# Mutating a minibinder against a Dabb family protein

The target was a Dabb family protein from Brachymonas, or possibly one domain of it.

Target sequence: MIKHIVIWSLHNPADAPRMKELLESCRHCVPGIITLEVGLRSDGLEANADIVLYSVFEDKAALDAYQDHPDHMAVKAKVKPMCSSRTVLDYAA

Starting minibinder: SSEELEERMARLLEELYERYGDEFDELMERYAREIREMEREGRPEEFTRERMEELMDILAEEFPDFFEENEIDIEEFKEYLYDLILS

All structures and effects on binding were computed rather than measured, and may be mistaken.

## Helix 2 and the middle of helix 1

The first trial changed Arg40 to His in the binder's helix 2, and predicted affinity held steady. Arginine had hydrogen-bonded to target Gln67 but lay near the like-charged Lys60, while histidine made no lasting contact. The bond and the repulsion may have offset each other. The starting sequence remained the working design.

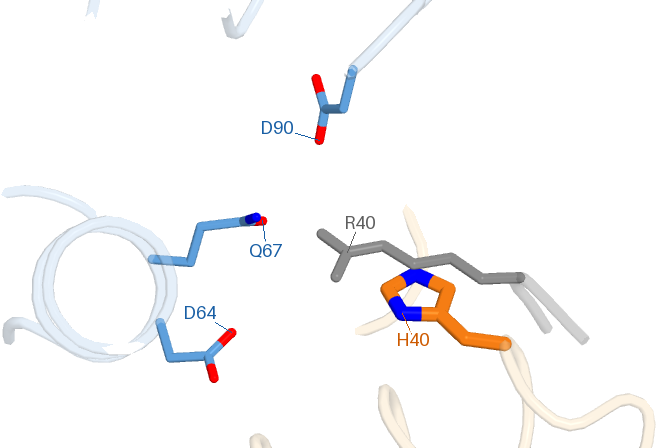
Arg40 to His near target Asp64, Gln67 and Asp90, with the old side chain in gray, the new one in orange and target residues in blue. Each close-up shows one of several predicted models, with close polar atoms joined by dashes; the discussion ignores those that don't recur across predictions.

With Leu13 to Tyr in helix 1, predicted affinity rose sharply. Leucine had no stable hold on the target, whereas tyrosine lay against Met73, Ala74 and Ala77. Alanines leave room on a helix surface, and the large ring probably filled it. Among other shifts, binder Glu14 reached target Lys78, and binder Tyr17 left Met73 and hydrogen-bonded to Asp71. Tyr13 entered the working design.

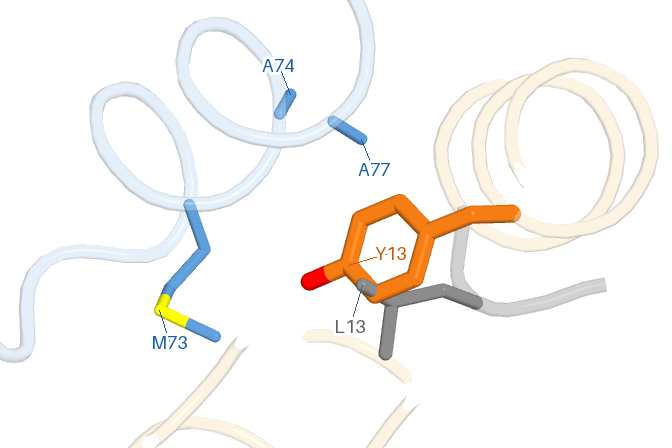
Leu13 to Tyr beside target Met73, Ala74 and Ala77.

Ala10 to Ser, one turn away, raised predicted affinity. Alanine had only grazed target Ala77 and Pro81. Serine rested on Pro81 and hydrogen-bonded to the backbone of Ala77, suggesting that a small hydroxyl suited this close approach. Binder Tyr80 also met target Lys80, and the mutation was kept.

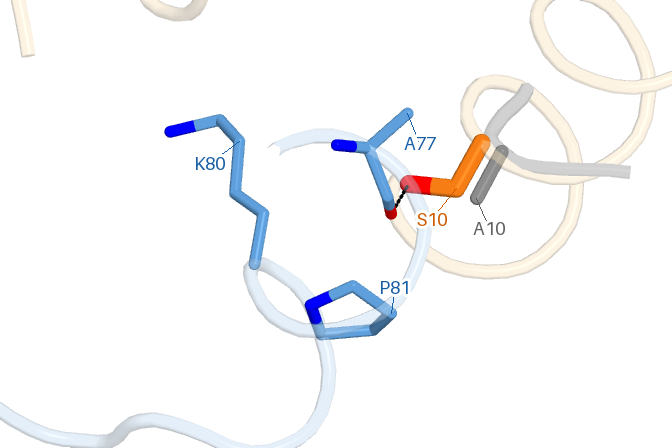
Ala10 to Ser with target Ala77, Lys80 and Pro81.

## Helix 1 opposite Asp71 and Lys80

Predicted affinity fell when the next trial changed Tyr17 to Leu. Tyrosine had touched target Pro70, Asp71 and Ala74, with a hydrogen bond to Asp71. Leucine, which lacks a polar tip, retained only Ala74, and some helix 2 contacts lapsed too. Tyr17 stayed.

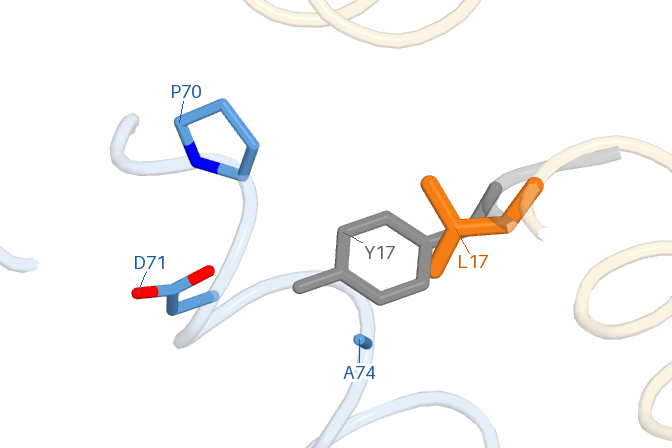
Tyr17 to Leu near target Pro70, Asp71 and Ala74.

Shortening Glu6 to Asp made little difference to predicted affinity. Both acids formed a salt bridge with target Lys80 and touched Pro81, so charge seemed to matter more than length. The working design retained Glu6.

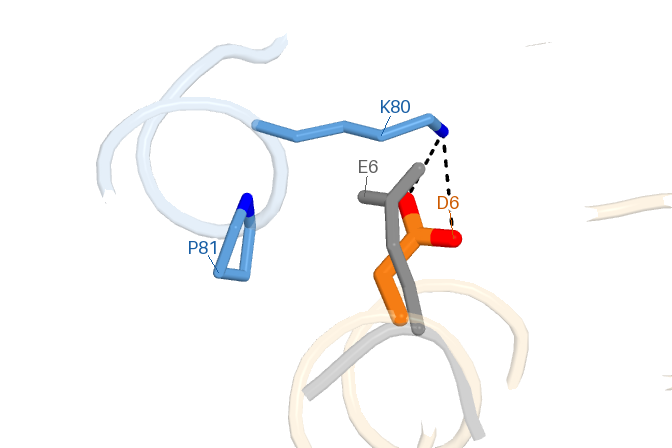
Glu6 to Asp beside target Lys80 and Pro81.

Tyr17 to Lys left predicted affinity about level. Lysine gave up target Pro70 but kept Ala74 and replaced the hydrogen bond to Asp71 with a salt bridge. The same helix 2 contacts lapsed as with leucine, so leucine's likelier failing was that it offered Asp71 no polar partner. Lysine was not adopted.

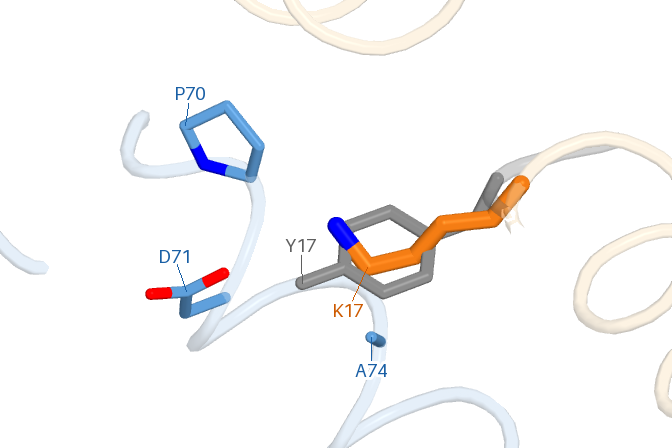
Tyr17 to Lys near target Pro70, Asp71 and Ala74.

## The chain ends and position 13

One trial combined Glu3 to Leu with Ser87 to Thr, and predicted affinity rose. In helix 1, leucine kept glutamate's contact with target His11 and added Pro81, a natural partner for a nonpolar side chain. At the binder's C-terminus, a backbone hydrogen bond moved from target Lys76 to Arg86. Either mutation could have been responsible, and both were carried forward.

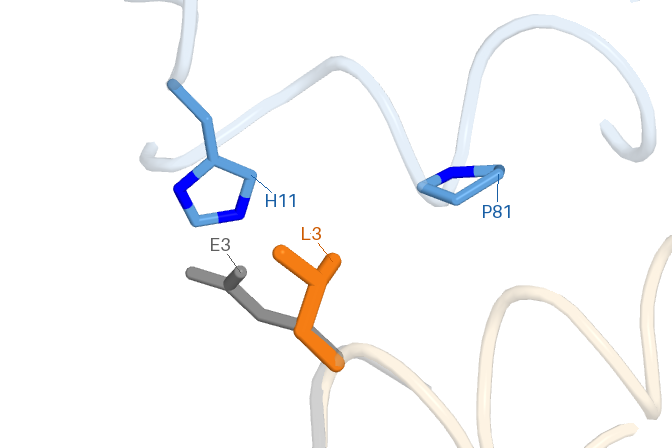
Glu3 to Leu with target His11 and Pro81.

Tyr13 to Val brought a steep fall in predicted affinity. Valine reached target Ala77 but not Met73 or Ala74, and binder Tyr17 lost its hydrogen bond to Asp71. Like the original leucine, it was apparently too small to span the patch. The working design kept tyrosine.

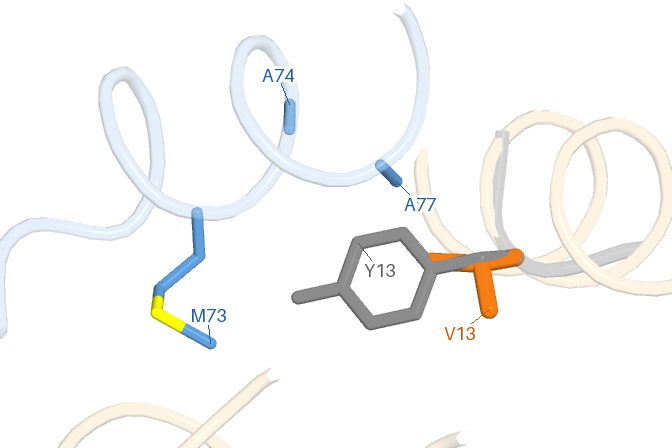
Tyr13 to Val beside target Met73, Ala74 and Ala77.

## Charged positions on helices 1 and 2

After Arg40 to Ile, predicted affinity was essentially unchanged. Arginine by now formed a salt bridge with target Asp64, though still close to Lys60. Isoleucine had no persistent contact, while binder Arg33 gained a salt bridge to target Asp68. As with histidine, position 40 appeared to contribute little overall, and Arg40 remained.

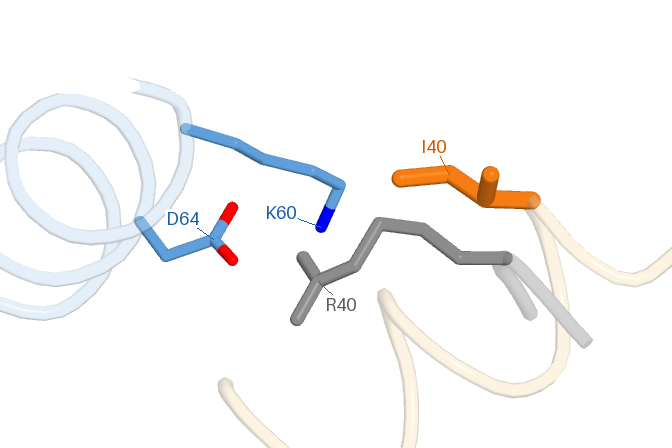
Arg40 to Ile near target Lys60 and Asp64.

Reversing a charge in helix 1, Glu7 to Lys, barely moved predicted affinity. Either side chain leaned on target Pro81, a contact that presumably needed no particular charge. The mutation was set aside.

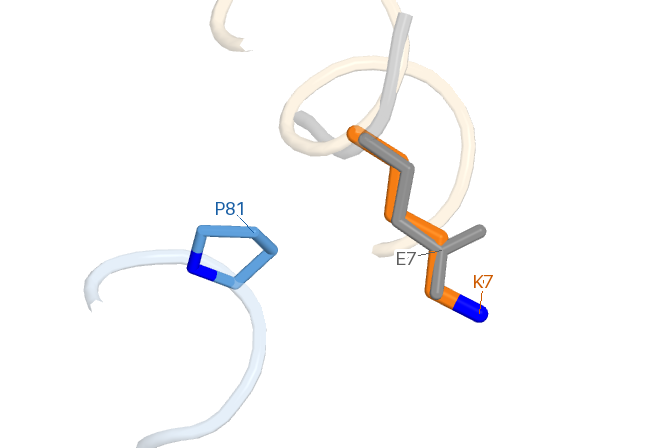
Glu7 to Lys next to target Pro81.

The trial of Arg33 to His in helix 2 gave no clear change in predicted affinity. Histidine kept arginine's contact with target Asp68 and added a hydrogen bond to it. Neighboring contacts both formed and broke, perhaps evening out, and the working design kept Arg33.

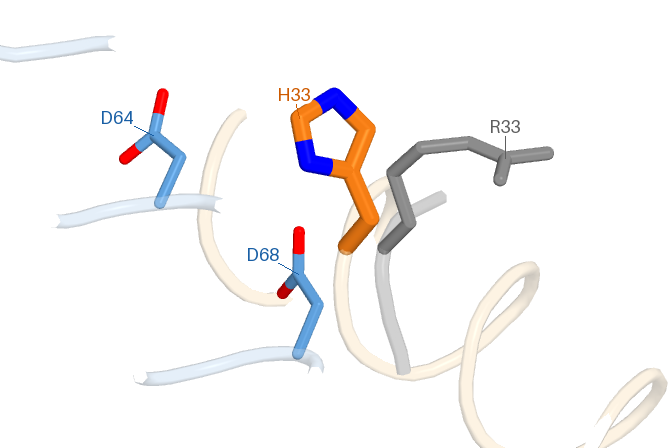
Arg33 to His with target Asp64 and Asp68.

Predicted affinity also stayed much the same with Glu29 to Ser. Glutamate had lain against target Asp68 and Pro70, whereas serine hydrogen-bonded to the backbone of Asp68. Binder Arg33 gained a salt bridge to Asp68, but binder Leu84 slipped off target Met73. The exchange seemed roughly even, so Glu29 stayed.

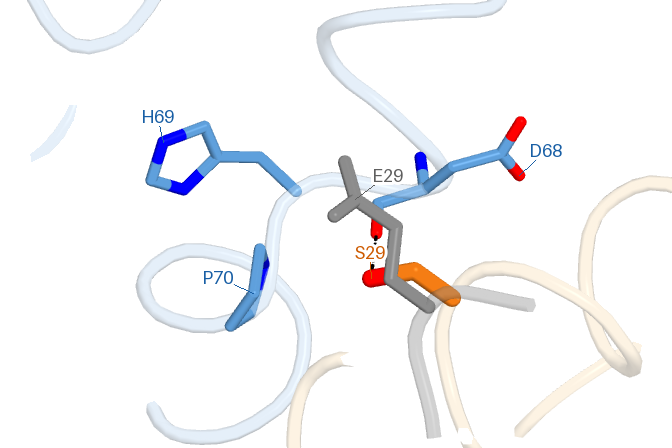
Glu29 to Ser near target Asp68, His69 and Pro70.

## Helix 5 and position 10

Ile85 to Lys, in helix 5, made predicted affinity fall sharply. Isoleucine had merely brushed target Met73 and Lys76, and lysine made a backbone hydrogen bond to Lys76, so these contacts did not explain the size of the fall. The salt bridge from binder Asp83 to target Lys80 was lost, and a positive charge may have been unwelcome near the target's lysines. Ile85 was retained.

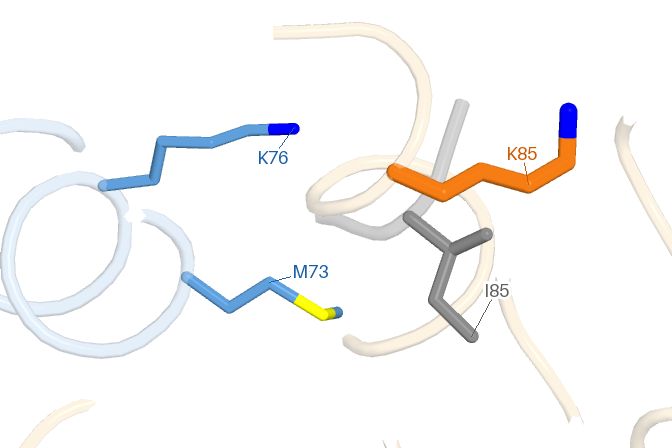
Ile85 to Lys beside target Met73 and Lys76.

Back in helix 1, Ser10 to Asp caused a large fall in predicted affinity. Aspartate touched target Ala77 and Pro81 but lost the hydrogen bond to the Ala77 backbone, and binder Tyr80 left target Lys80. A carboxylate cannot donate to a backbone carbonyl, and burying its charge here was probably costly. Serine stayed.

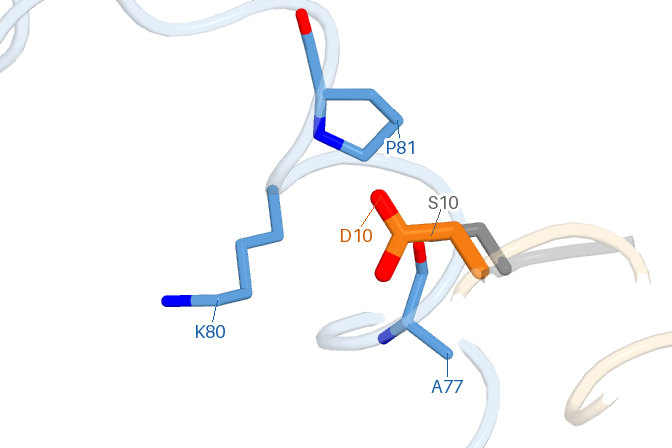
Ser10 to Asp with target Ala77, Lys80 and Pro81.

## Facing Asp68 and Asp71

With Ala32 to Ser in helix 2, predicted affinity rose. Alanine had scarcely reached target Asp68, while serine sat against it and formed a hydrogen bond, as binder Arg33 lost contact with it. A compact donor likely suited this nearby acid, and Ser32 joined the working design.

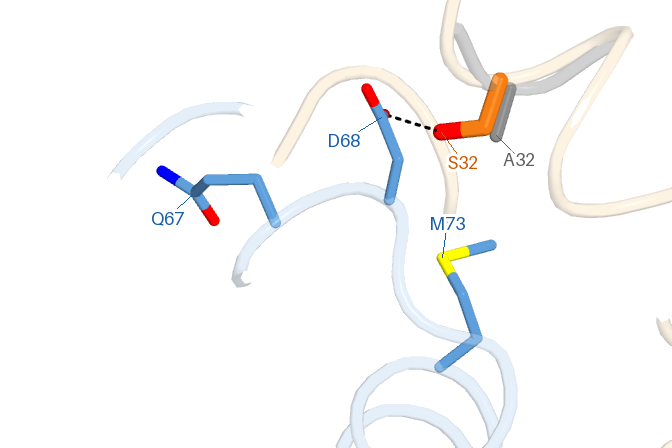
Ala32 to Ser near target Gln67, Asp68 and Met73.

Tyr17 to Leu was tried again on this updated design, and predicted affinity fell. Leucine once more held target Ala74 but lost Asp71, and binder Tyr13 also came away from Ala74. The repeat supported the value of a polar partner for Asp71, and Tyr17 was kept.

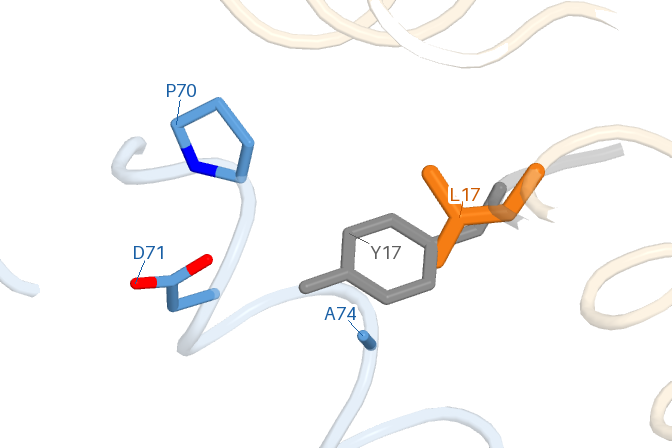
Tyr17 to Leu with target Pro70, Asp71 and Ala74.

## What the target wants from a binder

The best design carried Glu3 to Leu, Ala10 to Ser, Leu13 to Tyr, Ala32 to Ser and Ser87 to Thr. Its predicted affinity was far above the start's, and its interface was modelled with confidence.

Final sequence: SSLELEERMSRLYEELYERYGDEFDELMERYSREIREMEREGRPEEFTRERMEELMDILAEEFPDFFEENEIDIEEFKEYLYDLILT

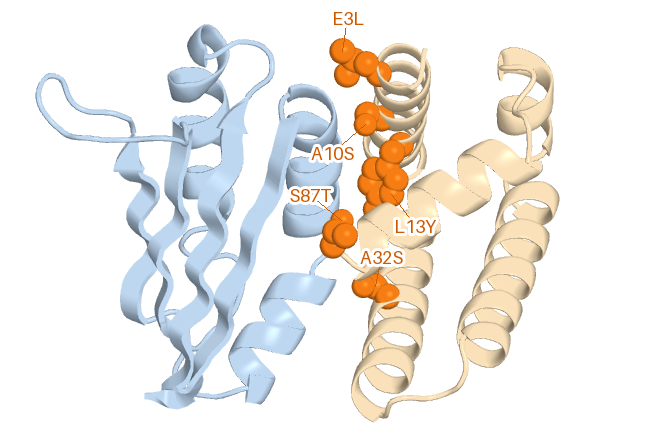
The final complex, with the target in pale blue, the binder in pale orange and side chains that differ from the start as orange spheres.

The predictions favored a binder that covered the target's helical surface from Asp68 to Pro81. Helix 1 did best with a large aromatic at position 13 over Met73, Ala74 and Ala77, a small hydroxyl at 10 for the Ala77 backbone, and tyrosine or lysine at 17 to pair with Asp71. In helix 2, serine at 32 suited target Asp68. Leu3 and Thr87 were favored as a pair.

Either acid served at binder position 6 opposite target Lys80, and positions 7, 29, 33 and 40 tolerated the substitutions tried. Binder Asp83 and Leu84 also contacted the target but were never varied. The predictions argued against smaller aliphatic side chains at 13, aspartate at 10, leucine at 17 and lysine in place of Ile85.